The target is the pilus assembly protein PilZ from Pontibacillus, although the sequence used here may represent only one domain of it. The site under study is a surface built mainly from β-strands, where aromatic and aliphatic side chains lie among polar and acidic ones. The starting binder is a helical minibinder of 64 residues that meets this surface with its second and third helices.

Target sequence: MLKIGMPITLELKHSDQEEPEVFRCKLVEYHDDVLYIDYPVNQTTGKTGFFFEGTQFKATFVGKDESVYVFETEVRGRKKLNIPVLALHFPGKEQILRIQRRQYVRVETAVDVSVHPSTGSGPSFTSTTVDISGGGAAVISSPNLEVEEEDRIEVWFVIPLASGETQYIQTLSRVVRVWKGNAKERDKLSLEFDEIDENDRQIIIRFCFERQLANRRRSVL

Starting binder sequence: MSEEYQRLYELAEEFAKEYGPFAEKIVDIGYVIILHAARHGLELDDEDLLSALEKIAKKEERRR

This is the structural model for those sequences.
Amino acid sequence: MLKIGMPITLELKHSDQEEPEVFRCKLVEYHDDVLYIDYPVNQTTGKTGFFFEGTQFKATFVGKDESVYVFETEVRGRKKLNIPVLALHFPGKEQILRIQRRQYVRVETAVDVSVHPSTGSGPSFTSTTVDISGGGAAVISSPNLEVEEEDRIEVWFVIPLASGETQYIQTLSRVVRVWKGNAKERDKLSLEFDEIDENDRQIIIRFCFERQLANRRRSVL
Amino acid sequence: MSEEYQRLYELAEEFAKEYGPFAEKIVDIGYVIILHAARHGLELDDEDLLSALEKIAKKEERRR
Repeated sequence: MLKIGMPITLELKHSDQEEPEVFRCKLVEYHDDVLYIDYPVNQTTGKTGFFFEGTQFKATFVGKDESVYVFETEVRGRKKLNIPVLALHFPGKEQILRIQRRQYVRVETAVDVSVHPSTGSGPSFTSTTVDISGGGAAVISSPNLEVEEEDRIEVWFVIPLASGETQYIQTLSRVVRVWKGNAKERDKLSLEFDEIDENDRQIIIRFCFERQLANRRRSVL
Repeated sequence: MSEEYQRLYELAEEFAKEYGPFAEKIVDIGYVIILHAARHGLELDDEDLLSALEKIAKKEERRR
């Protein structure tokens, strides 16, 4: 669930009647029931926060499994590793709230797609997925495609099942996020399936499990 | 491989002509089917392509 360098959000517990102060930090190291973080930076002001031992936070991070983890913590002290760090209490699993954000297994695989933007957002194009699940996909976008979050586009997926059977799945997908690339990376779209035949969704779910199983077979564990 | 798939591209274009306002979309989906077969070294003959396009056209008509 933990990864060195991962971002952690800290919400300072002042008063229930005020807007909480929110800080960002990164995990530097961890051991047993202690997290070591770099000095938190106030998200609004950009200034480094300094906290006494016993200062209490509500901490939030996204784990390796893409779940959101929330827990109560407090500053145990300061320490100097390679950099100055704060030591925070890391409670047992029973005291950590886990919010699973995904209903469907997501697999990283390149699936061929045909993308049909609506309402003059741009011409149709072919592409591939970065990942796919029963609930959505991330697709590589055409350059200069002009779509915004919440725009709906039609996407057809070419799904090669392990049986050798190829399935052609129609979706009406909603743009959840637009990722602008740079000189070396192409733009991407994160999509959620707003309309998909339930039988077709089950085909995608089956495909995702087949790909996940194939990945495990490559790994000697 | 381009000449073998060029015939299939032309077949998809000819098939789509009967679908009026949906013709361009059907051609585009036909292209991705052919591209997928080419990328993965799959056999795709005329009947395979036409069968796939008929299923796609039927799905498109139901959504309208």

All structures and binding changes described here are computed from modelled interfaces, and none is measured. Each mutant is made from the best design so far and compared with it.

## Mutant 1: A52Q

The way I read the prediction, A52Q is a loss for binding. In the starting design, A52 on the binder's third helix rests its methyl group against target Y168. With glutamine there, the model cannot place the binder reliably, so the new contacts are unknown. A longer, polar side chain may fit poorly so close to the aromatic ring. The starting design is retained.

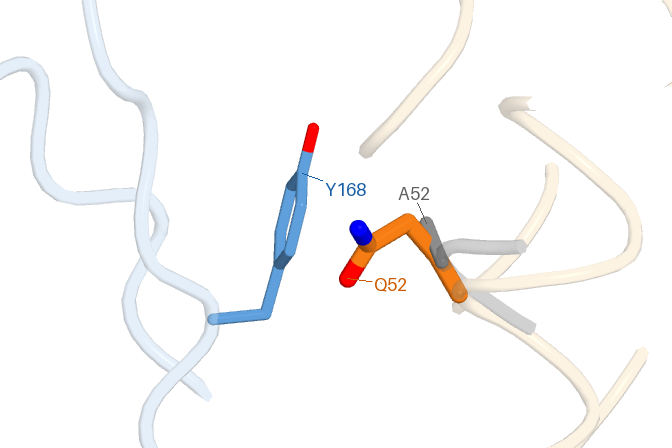
A52Q beside target Y168, with the old side chain in gray, the new one in orange and the target's residues in blue. The close-ups each come from a single predicted structure, whose polar contacts are dashed; the text goes by what most predictions agree on, which may be fewer bonds.

## Mutant 2: I56Q

I56Q is expected to weaken the complex with the target. Binder I56, one helical turn beyond A52, lies against target W156 and Y168, and the glutamine mutant again has no dependable binding arrangement. An amide is costly to remove from water unless it finds hydrogen-bonding partners, so it is probably a poor substitute for a hydrocarbon against these rings. The change is discarded.

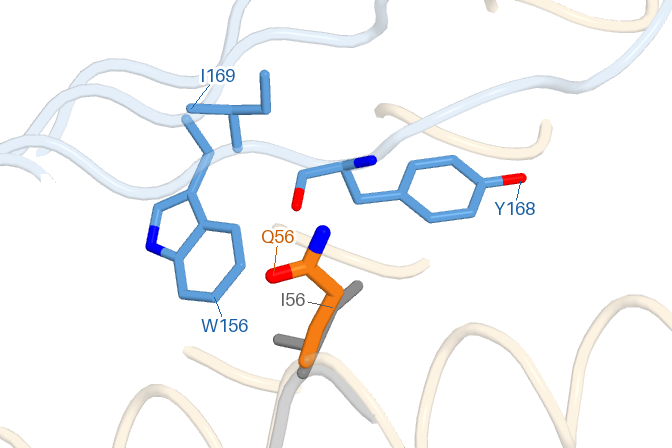
I56Q, with the mutant laid onto the earlier design's pose, near target W156, Y168 and I169.

## Mutant 3: I29T

With I29T in place, the binder is predicted to underperform the best design so far. I29 reaches from the binder's second helix to target W156. Threonine keeps the branched shape but is shorter and carries a hydroxyl, which plausibly gives the tryptophan less nonpolar cover. The mutant's placement is too uncertain to confirm this, and the starting design stays.

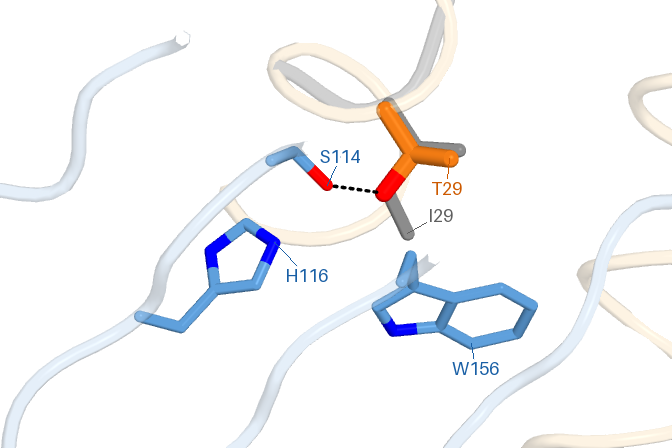
I29T with target S114, H116 and W156.

## Mutant 4: D28M

Introducing D28M should raise binding to the target, according to the model. D28, on the binder's second helix, touches only target H116. Methionine keeps that contact and extends to target S124, F125 and T126. Its long, flexible side chain seems able to settle along a stretch that the short, charged aspartate leaves uncovered. The D28M mutant becomes the best design so far.

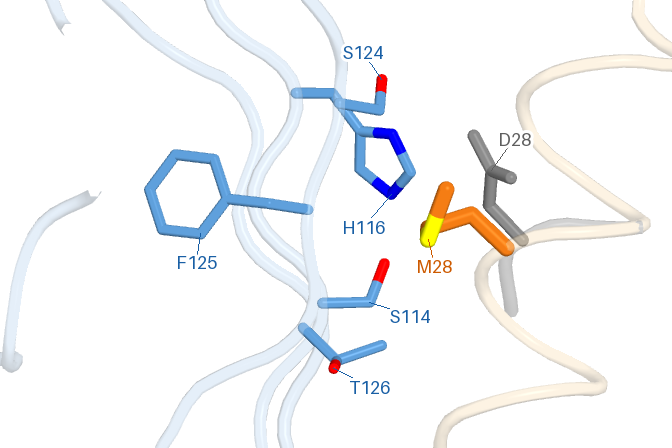
D28M with target S114, H116, S124, F125 and T126.

## Mutant 5: I29T

I29T, now made alongside M28, leaves the design a weaker binder in the prediction. This time the contacts can be examined. Binder T29 still touches target W156, as isoleucine does, and adds a hydrogen bond to target S114, while binder E24 comes to rest against target S124. I infer that these additions do not repay the loss of nonpolar bulk beside the tryptophan. A new hydrogen bond need not be a net gain, since its partners give up bonds to water. I29 is kept.

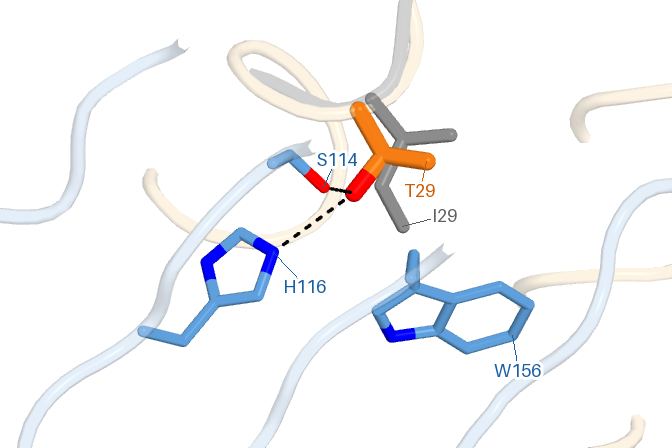
I29T in the M28 background, with target S114, H116 and W156.

## Mutant 6: I56V

If the binder undergoes I56V, its complex with the target is predicted to form more readily. Valine contacts target W156 and Y168 just as isoleucine does, so the contacts alone do not explain the gain. Read together with I56Q, the result suggests that this position prefers a compact nonpolar group, and that one carbon fewer may ease the fit against the rings. The best design so far now carries D28M+I56V.

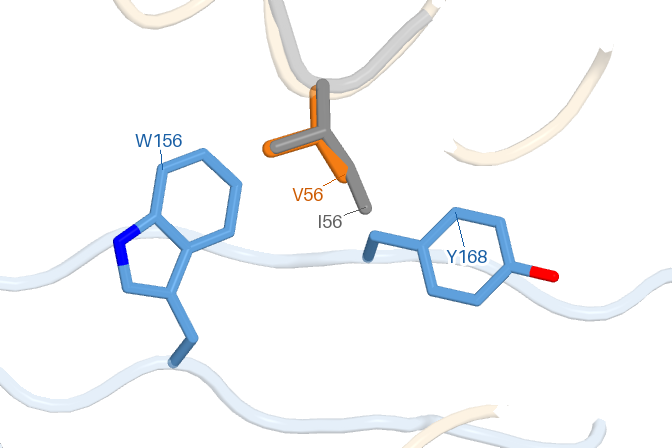
I56V with target W156 and Y168.

## Mutant 7: R39T

As I see the modelling, R39T amounts to a loss for binding. R39, on the binder's second helix, forms a salt bridge with target D112. Threonine has neither the charge nor the reach for this and makes no lasting contact with the target. Binder L35, a turn away, also loses its contact with target T126. The salt bridge may therefore help hold this part of the helix down, and arginine is retained.

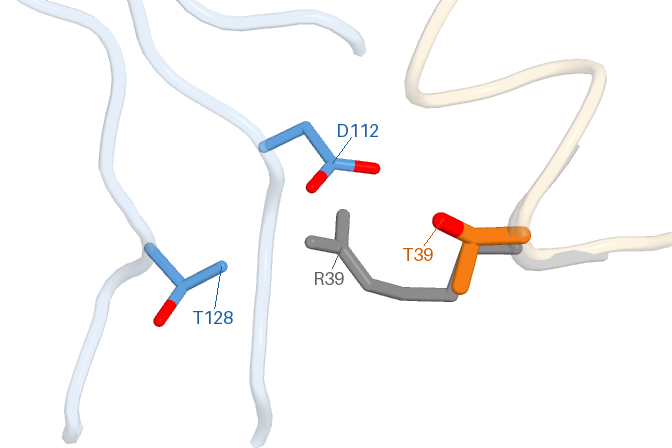
R39T with target D112 and T128.

## Mutant 8: H36K

H36K is expected to weaken the complex greatly. H36, on the binder's second helix, hydrogen-bonds to target D112 and lies against that residue, V158 and P160. Lysine might seem a natural partner for the aspartate, yet the model finds no convincing placement for the mutant. One possible reason is that a long, charged side chain is hard to accommodate beside the nonpolar valine and proline. The change is not carried forward.

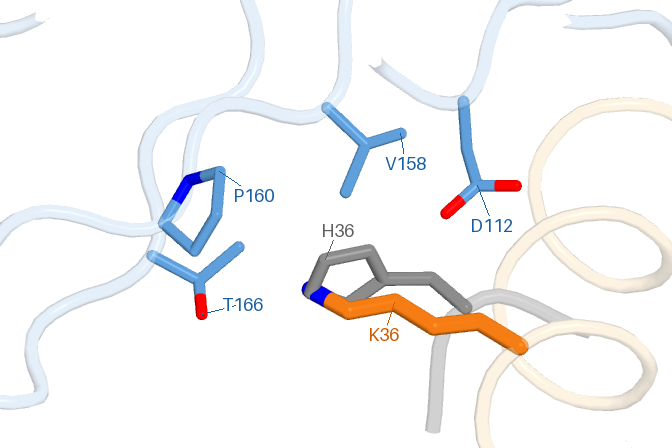
H36K with target D112, V158, P160 and T166.

## Mutant 9: K59Y

With K59Y in place, the binder is predicted to fall far short of the best design so far. K59, on the binder's third helix, uses its whole length: it lies against target W156, hydrogen-bonds to the backbone of target Y168 and forms a salt bridge with target D200. Tyrosine keeps contact with W156 and both touches and hydrogen-bonds to target Q170, but it gives up the lysine's polar links.

The disturbance also spreads along the helix. Binder V56 loses target Y168, binder E60 loses its hydrogen bond to target Q170, and binder R63 loses its salt bridge to target E195. The bulky, neutral ring probably unseats this helix, and K59 stays.

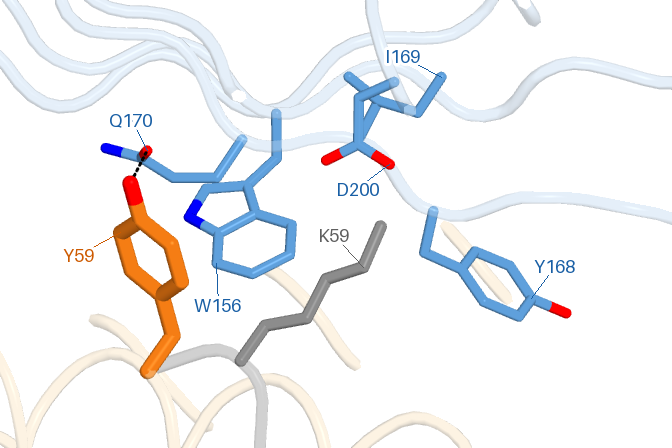
K59Y with target W156, Y168, I169, Q170 and D200.

## Mutant 10: V32A

Introducing V32A is predicted to raise binding to the target. V32, on the binder's second helix, sits against target D112, V113, S114, T126 and V158. Alanine only grazes these residues, and the salt bridge from binder R63 to target E195 also disappears, so the contacts do not account for the improvement. Valine may be slightly crowded on this partly polar surface, and alanine is in general the better helix former. The best design so far becomes D28M+V32A+I56V.

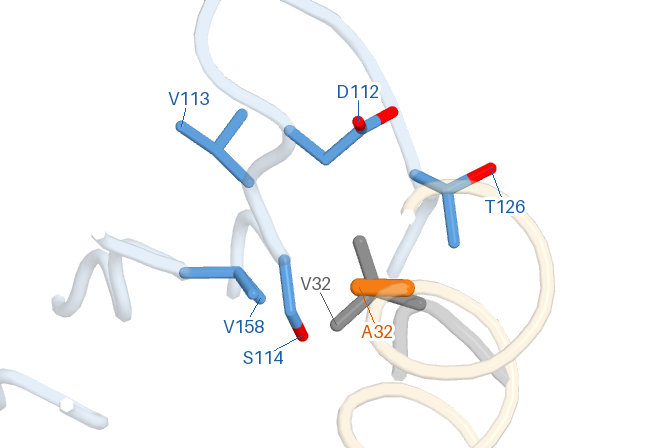
V32A with target D112, V113, S114, T126 and V158.

## Mutant 11: R39Y

R39Y leaves the design a much weaker binder, as computed. The salt bridge to target D112 is lost, and tyrosine finds no stable contact in its place, although binder R63 regains its pairing with target E195. Since both a small and a large neutral residue fare worse at position 39, the likely requirement is a positive charge that can reach D112. R39 is again kept.

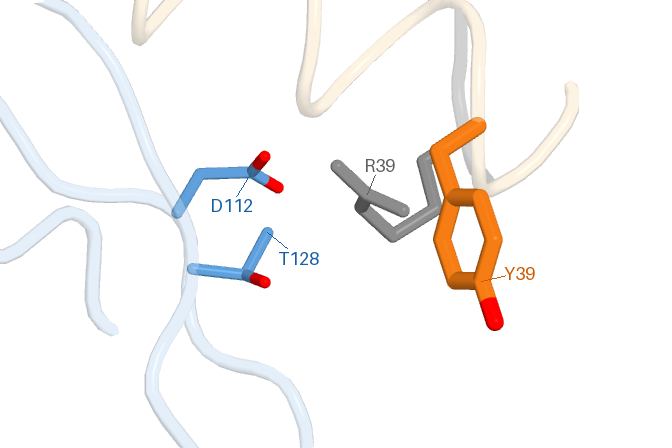
R39Y with target D112 and T128.

## Mutant 12: E60A

If the binder undergoes E60A, its complex is expected to form about as readily as before. E60, on the binder's third helix, hydrogen-bonds to target Q170 but lies close to the like charge of target E154. Alanine removes both interactions and touches target W156 instead. Relief from repulsion and the new contact may roughly offset the lost hydrogen bond. The best design so far is unchanged.

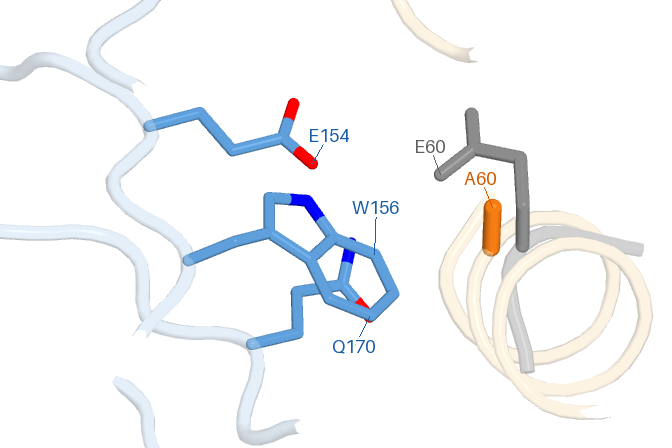
E60A with target E154, W156 and Q170.

## Mutant 13: H36S

By my reading of the model, H36S is a gain for binding. In the best design so far, H36 touches target D112, V158 and P160 but no longer shows its earlier hydrogen bond. Serine keeps contact with D112 and V158, while binder H40, a turn further along, takes over P160. The salt bridge between binder R63 and target E195 returns as well.

Set beside H36K, this suggests that space at position 36 is limited and that a small residue lets the helix seat better. The change is adopted, giving D28M+V32A+H36S+I56V.

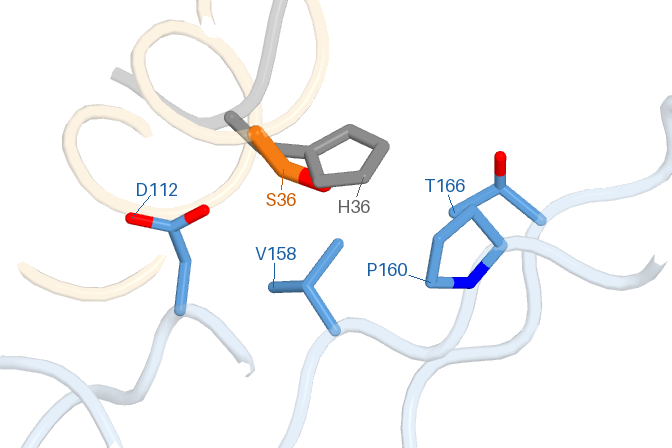
H36S with target D112, V158, P160 and T166.

## Mutant 14: H40R

H40R is expected to leave the complex essentially unchanged. H40, on the binder's second helix, rests against target P160. Arginine preserves that contact and adds a hydrogen bond to target T166. The bond may be worth little because forming it restrains a long, flexible side chain. Histidine is retained.

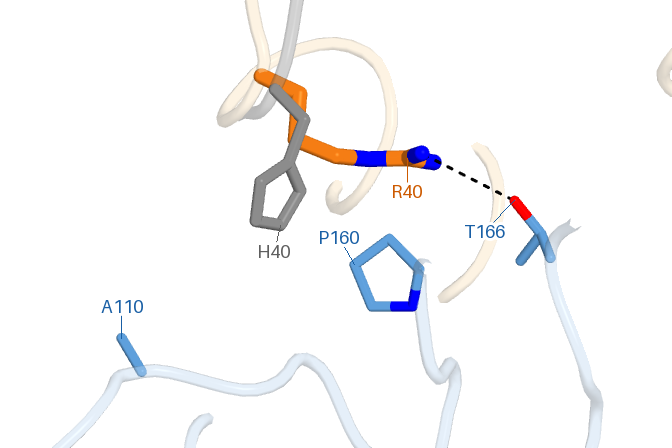
H40R with target A110, P160 and T166.

## Mutant 15: E60A

With E60A in place, now alongside S36, the binder is predicted to roughly match the best design so far. Alanine once more trades the hydrogen bond to target Q170 and the proximity to target E154 for a contact with target W156. The repeated result supports the idea that the glutamate's benefits and costs nearly cancel. E60 remains.

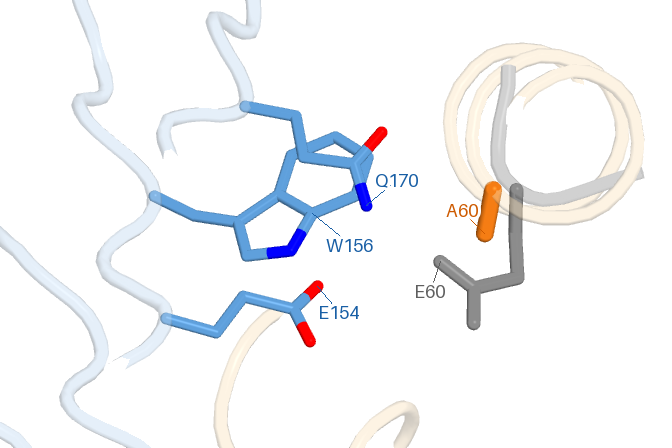
E60A in the S36 background, with target E154, W156 and Q170.

## Mutant 16: E18N

Introducing E18N is predicted to leave binding to the target largely intact. Position 18 lies on the binder's first helix, where neither glutamate nor asparagine makes a persistent contact with the target. The salt bridge from binder R63 to target E195 drops out with no evident penalty, which suggests that it contributes little. The change is not adopted.

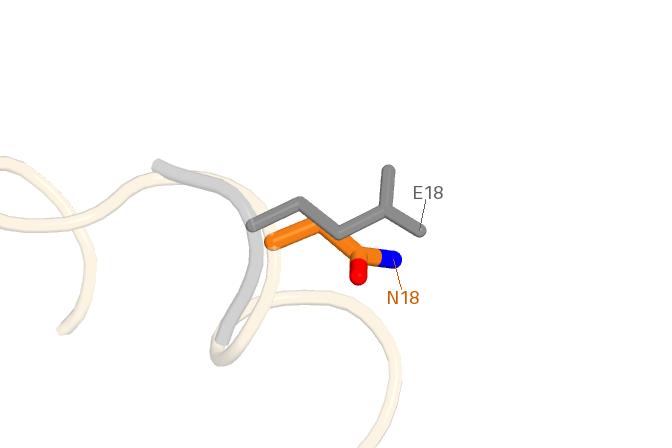
E18N, with no target residue close enough to be drawn.

## The resulting design and its interface

The best design overall is D28M+V32A+H36S+I56V. It is predicted to bind far better than the starting design, and its interface is modelled with confidence.

Final binder sequence: MSEEYQRLYELAEEFAKEYGPFAEKIVMIGYAIILSAARHGLELDDEDLLSALEKVAKKEERRR

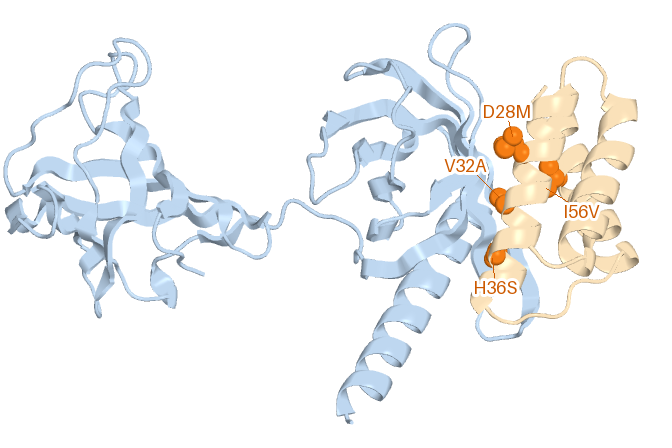
The whole final complex, with the target in pale blue, the binder in pale orange and the side chains that differ from the start as orange spheres.

The predictions favor nonpolar binder residues against the target's aromatic pair: isoleucine at 29 on W156, alanine at 52 on Y168, and valine at 56 against both. Binder I33 and K55 also cover Y168, though neither is varied here. Methionine is preferred to aspartate at position 28, where it spans target H116 and S124 to T126. Facing target D112 and V158, small residues do best, with alanine at 32 and serine at 36.

Around this core, the predictions favor long, positive side chains that reach the target's acids, above all binder R39 to D112 and binder K59 to D200. Binder K25 pairs with target E154 but is untested, and the bridge from binder R63 to target E195 comes and goes without tracking the outcome. Binder positions 18, 40 and 60 tolerate the changes tried. What the predictions argue against is a polar replacement at 29, 52 or 56, a lysine at 36, and the exchange of R39 or K59 for a neutral residue.